Engineer: The target is Mini-ribonuclease 3 from an Oscillospiraceae bacterium.

Target sequence: MAETNQYNSLSLAFLGDAVYSLMVRERLIKDSGLSAGRLHKMSVESVNAAAQSEAMHRILPLLTEEENDVFRRARNSHPHHVPKNQETGDYHYATALEALFGYLYLEKKYDRLNELFEVIYSQR

Starting minibinder: MSPRQRRLERRLQSLLEQWETVKWAVKDGDDGPPKVAELARLVAQPEEVMPILAVERERVARREAAAAQ

Modelled complex:
Amino acid sequence: MAETNQYNSLSLAFLGDAVYSLMVRERLIKDSGLSAGRLHKMSVESVNAAAQSEAMHRILPLLTEEENDVFRRARNSHPHHVPKNQETGDYHYATALEALFGYLYLEKKYDRLNELFEVIYSQR
Amino acid sequence: MSPRQRRLERRLQSLLEQWETVKWAVKDGDDGPPKVAELARLVAQPEEVMPILAVERERVARREAAAAQ
């Protein structure tokens, strides 16, 4: 049994915040042949709550049962905190994305992380 | 779970809830110097608590395993 399933969801999000930011930065370096406007859009708009909530929604249909359990625990595990100009669900889903990425990183599932990240960034 | 472990778990939960709130506020544009300084503290404080809690968790797990023998 993976011990990371017993970790606090916000602890996983704490780690996953760094993991997700790292993967965004890695992509920006690799995609340096893109136009400056596209690179800027990717960097500025990729890590806010709305963008991460959208990313989480995009990968939901792809999750394994184990990954879904991590997502649901994270989505449901903390009080609602809503800045005035954001939807309540954006923060829960955004944080759940980070918890999922933190979980997969602790489980050393790096190929799975890359697979999910490619879905997020391969655009429609 | 020991009473000490329970206190540390609650402290970590509280710090991480504060971290999440302030992190999203900063990422949404509330990024003046006082808020950024607050975020820096809220990154450092969980990092201080996590190793202390890890030691306590291991101590409690060993004690419980020994009692089950």

Analyst: All structures and binding effects here are computed, not measured.

Engineer: Does giving the binder tyrosine in place of Gln13 and glutamine in place of Leu42 raise, lower or preserve binding?

Analyst: It lowers predicted binding sharply. Gln13, on the binder's first helix, hydrogen-bonds to target Asn8, while Leu42, on the second, only grazes target Phe14. The mutant has no reliable modelled placement, so its contacts can't tell us which swap hurts.

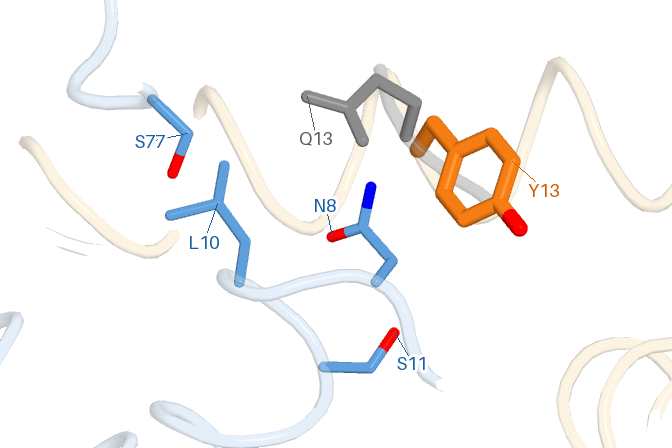
Tyrosine in place of binder Gln13 near target Asn8 and Leu10, with the old side chain gray, the new one orange and target residues blue. The close-ups each come from a single predicted structure, whose polar contacts are dashed; only those that persist from model to model count as bonds in the text.

Engineer: Would a mutant with phenylalanine in place of Leu16 and arginine in place of Glu17 beat the starting design?

Analyst: Probably not; it's predicted to fall far short. Phe16 keeps leucine's contacts with target Leu10, Ser11 and Phe14, but Arg17 only brushes target Leu10 and Pro79, where glutamate rests. Binder Gln13 also loses its hydrogen bond, so the larger side chains may unsettle the first helix.

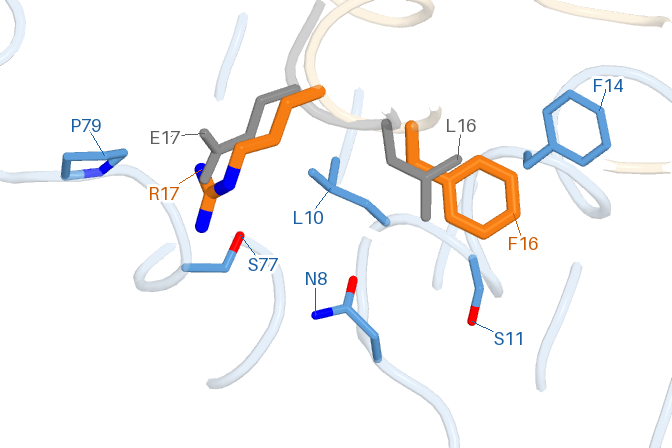
Phenylalanine and arginine in place of binder Leu16 and Glu17, with target Leu10, Phe14 and Pro79.

Engineer: Do tyrosine in place of Asp28 and phenylalanine in place of Val43 make this a weaker binder?

Analyst: Yes, far weaker in the prediction. Asp28 hydrogen-bonds to target Tyr91, and Val43 lies against target Phe14. The rings may be too bulky, but the mutant's position is too uncertain to say.

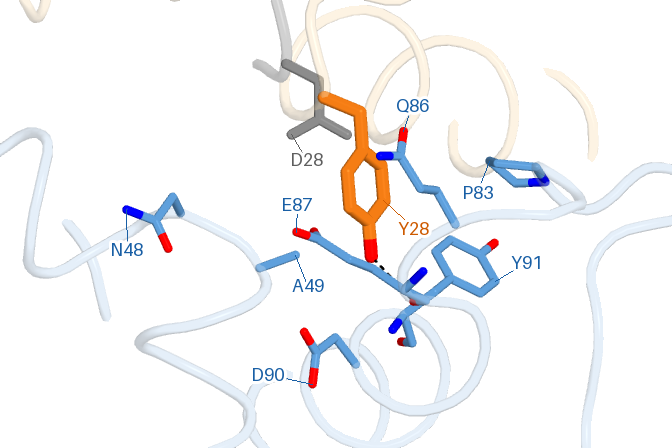
Tyrosine in place of binder Asp28, with target Ala49 and Tyr91.

Engineer: Assume asparagine in place of Thr21 and proline in place of Leu42. Is binding predicted to drop?

Analyst: Yes, it's predicted to drop steeply, leaving no dependable complex. Thr21 originally meets target His81. Leu42 hardly reaches the target, but proline lacks a backbone amide hydrogen and could disrupt the second helix.

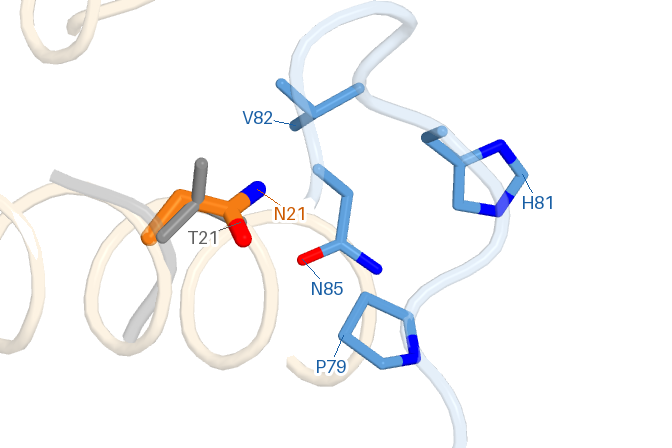
Asparagine in place of binder Thr21, with target Pro79 and His81.

Engineer: Are isoleucine in place of Trp24 and tyrosine in place of Glu47 expected to increase affinity?

Analyst: No; a large decrease is expected. Trp24 nestles among target Asn48, Ala49, Gln52, Tyr91, Ala94 and Glu98 and hydrogen-bonds to Thr95, while binder Glu47 leans on target Phe14. Isoleucine offers neither tryptophan's broad ring nor its donor. That is a plausible cause, though the swaps come together and the mutant can't be placed reliably.

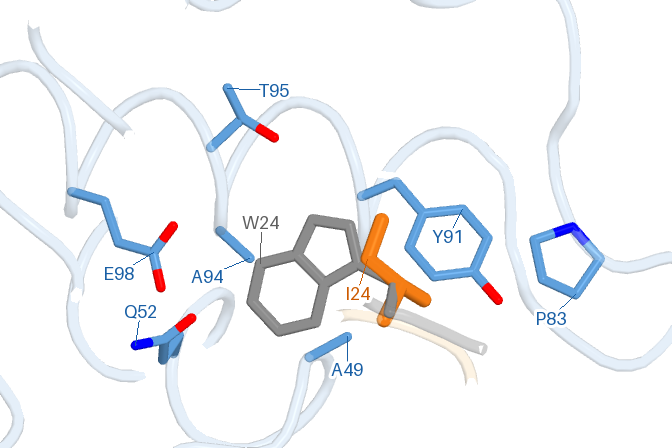
Isoleucine in place of binder Trp24, with target Tyr91, Thr95 and Glu98.

Engineer: Does tyrosine in place of Met50 raise, lower or preserve binding?

Analyst: It raises predicted binding, and the swap is kept. Met50, on the second helix, touches only target Phe14. Tyrosine holds that contact and also reaches target Ser11, packing against it and forming a hydrogen bond. A ring with a polar tip seems well suited to this pair of neighbours. Elsewhere, binder Lys27 gains a hydrogen bond to the backbone of target Val47, and binder Glu17 eases off target Leu10.

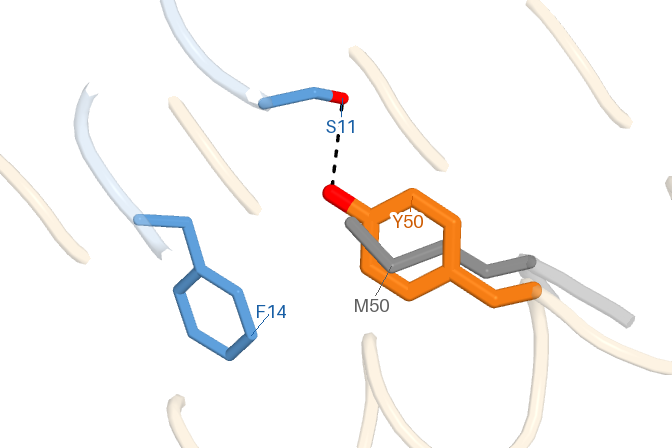
Tyrosine in place of binder Met50, with target Ser11 and Phe14.

Engineer: Would aspartate in place of Glu20 and threonine in place of Asp28 beat this Tyr50 design?

Analyst: Probably not; predicted binding is much poorer, with no trustworthy arrangement. Glu20 hydrogen-bonds to target Thr95, and Asp28 to target Tyr91. The shorter Asp20 may not reach its partner, and Thr28 may substitute poorly for a carboxylate.

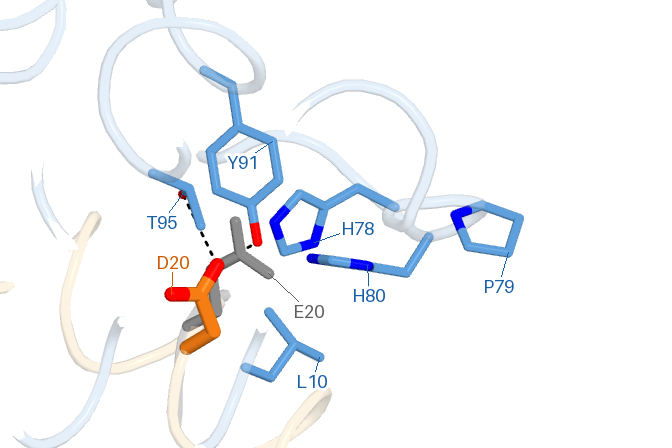
Aspartate in place of binder Glu20, with target Leu10, His78 and Thr95.

Engineer: Can you tell me whether proline in place of Lys27 and leucine in place of Glu47 weaken the binder?

Analyst: Yes, it's modelled as much weaker. Lys27 forms a salt bridge with target Asp17 besides bonding to Val47. Proline removes that charge and may bend the first helix. Whether Leu47 keeps glutamate's contact with target Phe14 is unclear, since the mutant's placement is doubtful.

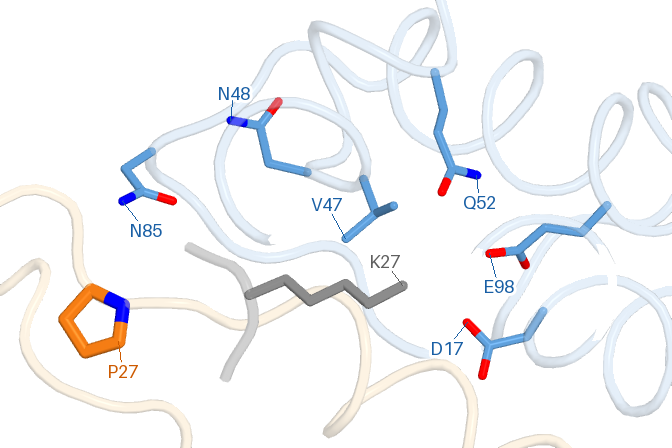
Proline in place of binder Lys27, laid onto the earlier design's pose, with target Asp17 and Val47.

Engineer: With isoleucine in place of Leu12 and phenylalanine in place of Tyr50, is binding predicted to drop?

Analyst: Yes, a large drop is predicted. Leu12 only skims target Ser11, whereas Tyr50 hydrogen-bonds to it. Phenylalanine lacks the hydroxyl, and branched isoleucine suits a helix less well than leucine. Without a credible complex, though, the contacts don't explain so large a loss.

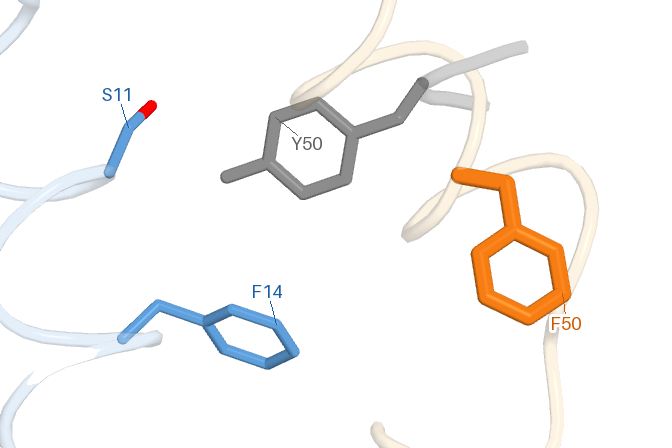
Phenylalanine in place of binder Tyr50, with target Ser11 and Phe14.

Engineer: Should we expect higher affinity from lysine in place of Leu16 and arginine in place of Lys27?

Analyst: No; much lower affinity is expected, and the binding geometry is unresolved. Arginine retains the positive charge that faces target Asp17. Lys16 brings a charge to where leucine meets the hydrophobic target residues Leu10 and Phe14, making it the likelier culprit.

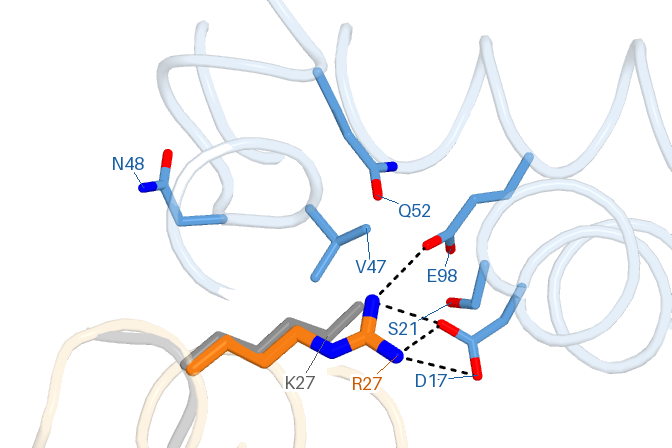
Arginine in place of binder Lys27, with target Asp17, Val47 and Glu98.

Engineer: Do glutamine in place of Leu16 and isoleucine in place of Pro46 raise, lower or preserve binding?

Analyst: They lower predicted binding. Gln16 hydrogen-bonds to target Asn8 and Ser11 and still touches Leu10, but gives up Phe14. Binder Ile46 meets that ring as proline does, while binder Lys23 loses its salt bridge to target Asp17. The new hydrogen bonds apparently don't repay these losses.

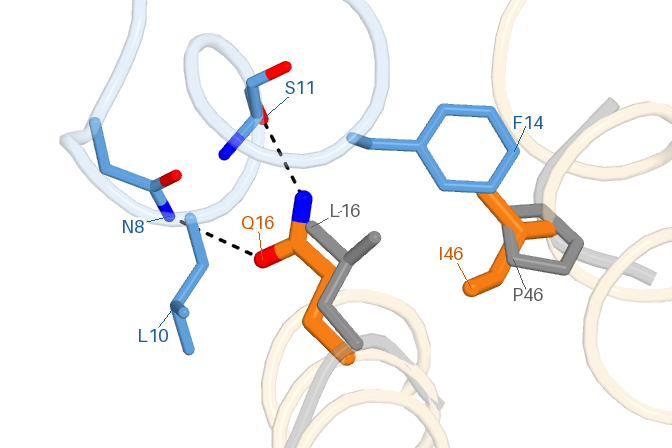
Glutamine and isoleucine in place of binder Leu16 and Pro46, with target Asn8, Ser11 and Phe14.

Engineer: If built, would a mutant with alanine in place of Glu17 and glutamate in place of Asp28 beat the best design so far?

Analyst: Probably not; it's computed to fall well behind. Position 17 only grazes target Leu10 either way. The longer Glu28 trades the hydrogen bond with target Tyr91 for one to the backbone of target Ala49. That may be a poor exchange, though alanine could share the blame.

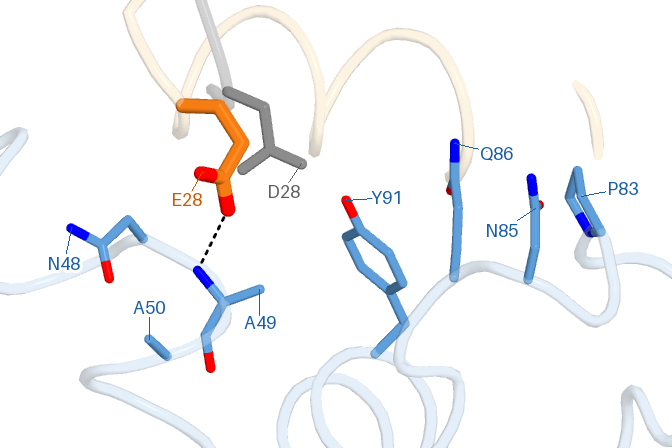
Glutamate in place of binder Asp28, with target Ala49 and Tyr91.

Engineer: I wonder whether leucine in place of Trp24 and isoleucine in place of Lys27 make a weaker binder.

Analyst: Yes, a far weaker one by prediction, with no settled position on the target. These hydrocarbon side chains can't reproduce tryptophan's hydrogen bond to target Thr95 or lysine's salt bridge to target Asp17. Hydrophobicity alone seems insufficient here.

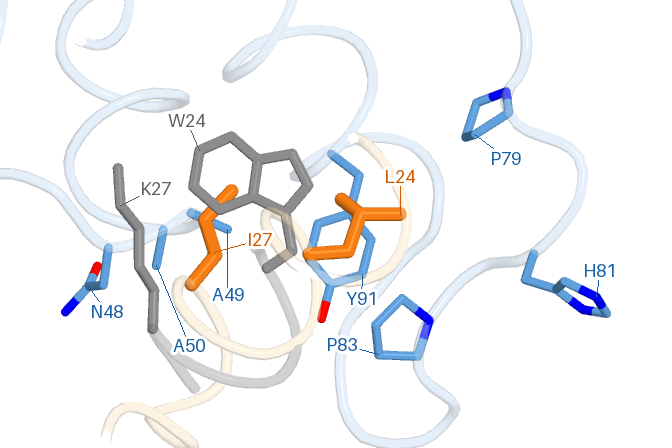
Leucine and isoleucine in place of binder Trp24 and Lys27, laid onto the earlier design's pose, with target Asn48, Ala49 and Tyr91.

Engineer: Assume arginine in place of Lys27 and glutamine in place of Glu47. Is binding predicted to drop?

Analyst: No, it's predicted to rise, and both swaps join Tyr50. Arg27 keeps lysine's contacts with target Asp17 and Val47 and adds a salt bridge to target Glu98, while Gln47 lies against target Phe14 as glutamate does. Arginine's broad charged group spanning both acids could explain the gain, though glutamine may contribute. This also points to Lys16 as the trouble in the earlier Arg27 mutant.

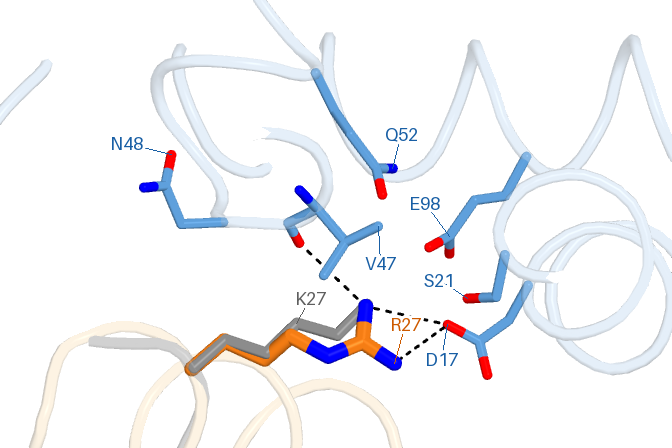
Arginine in place of binder Lys27, with target Asp17, Val47 and Glu98.

Engineer: Are valine in place of Glu20 and threonine in place of Val43 expected to increase affinity?

Analyst: Yes, an increase is expected, and both carry forward. Val20 gives up glutamate's hydrogen bonds to target His78 and Thr95 and sits against Pro79 and Thr95. Binder Thr43 settles onto target Phe14, which Val43 by now scarcely reaches, and binder Arg27 gains contact with target Asn48. Valine may spare the cost of partly burying a charge, but neither swap is tested alone.

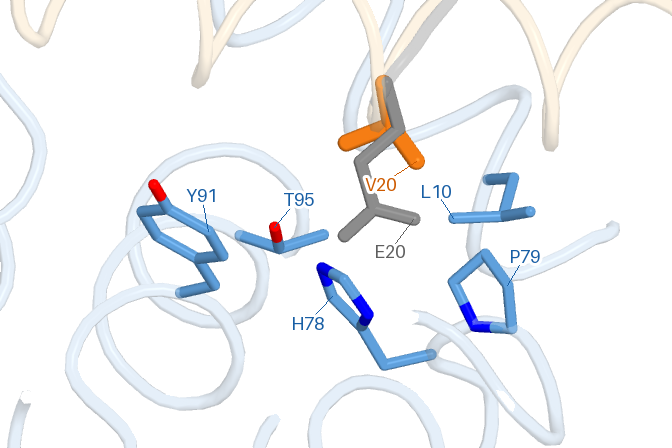
Valine in place of binder Glu20, with target His78, Pro79 and Thr95.

Engineer: Does arginine in place of Pro46 raise, lower or preserve binding?

Analyst: It lowers computed binding. Arginine touches target Phe14 as proline does, but binder Tyr50, a helical turn away, loses its hydrogen bond to target Ser11 and its packing against Ser11 and Phe14. The cost seems to come from disturbing that neighbour.

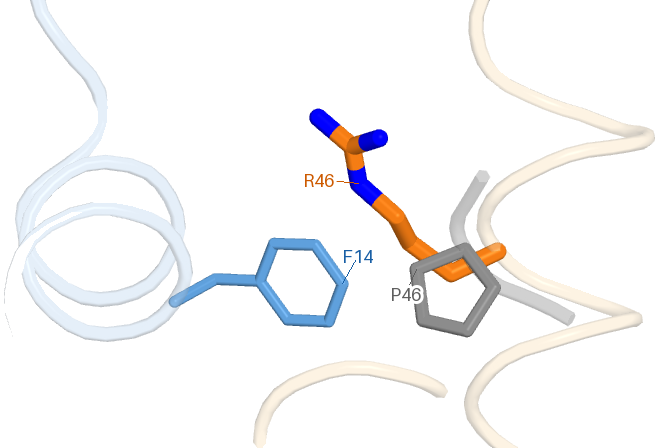
Arginine in place of binder Pro46, with target Phe14.

Engineer: Would tyrosine in place of Leu16 beat the best design so far?

Analyst: Probably not; it's predicted to bind far less well. Tyr16 still meets target Leu10, Ser11 and Phe14, but binder Pro46 comes off Phe14 and binder Tyr50 loses its hold on Ser11. The larger ring may crowd the second helix away.

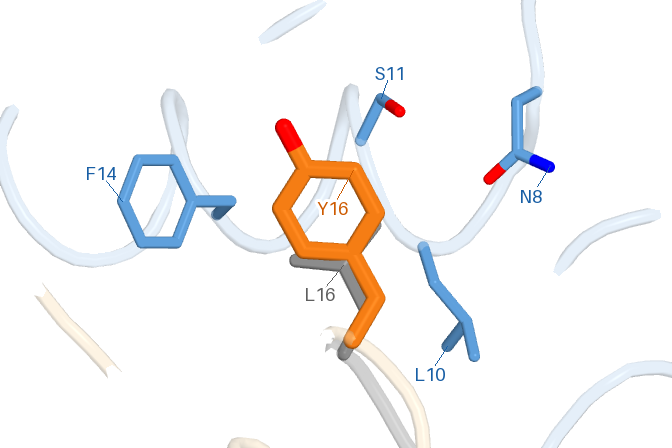
Tyrosine in place of binder Leu16, with target Leu10, Ser11 and Phe14.

Engineer: Which design comes out best overall?

Analyst: The one carrying Val20, Arg27, Thr43, Gln47 and Tyr50. It's predicted to bind far better than the start, with a confidently modelled interface.

Its sequence: MSPRQRRLERRLQSLLEQWVTVKWAVRDGDDGPPKVAELARLTAQPQEVYPILAVERERVARREAAAAQ

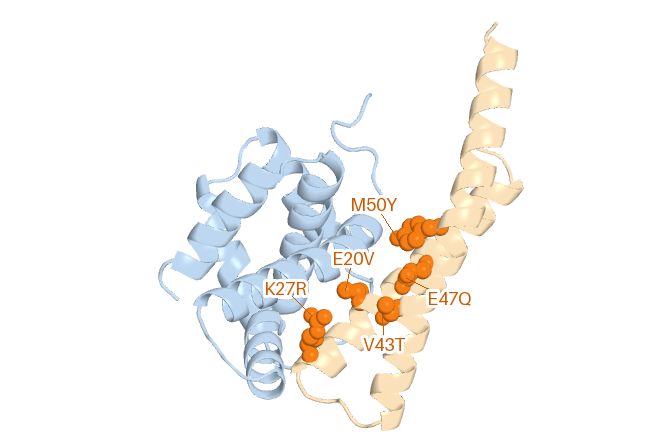
The final complex, with the target pale blue, the binder pale orange and side chains that differ from the start as orange spheres.

Engineer: What does this target want from a binder?

Analyst: On the first helix, the predictions favor a medium-sized hydrophobic residue, Leu16, against target Leu10 and Phe14, and a broad ring with a donor, Trp24, beside target Tyr91 and Thr95. Compact Val20 fits by target Pro79, and short, acidic Asp28 bonds to target Tyr91. Positive Lys23 and Arg27 pair with target Asp17, though only Lys23 bridges to target Glu98 in the final model. Binder Trp19 covers target Ala13, Phe14 and Asp17, but like Lys23 it is never varied.

On the second helix, they favor Thr43, Pro46 and Gln47 gathered around target Phe14, with Tyr50 adding a ring and a hydrogen bond to target Ser11. That tyrosine is the only gain traced to a single swap.

They disfavor tyrosine at binder position 16 and arginine at 46. Paired swaps also argue, less directly, against phenylalanine, lysine or glutamine at 16, aliphatic replacements for Trp24, replacing Asp28, and new prolines within the helices.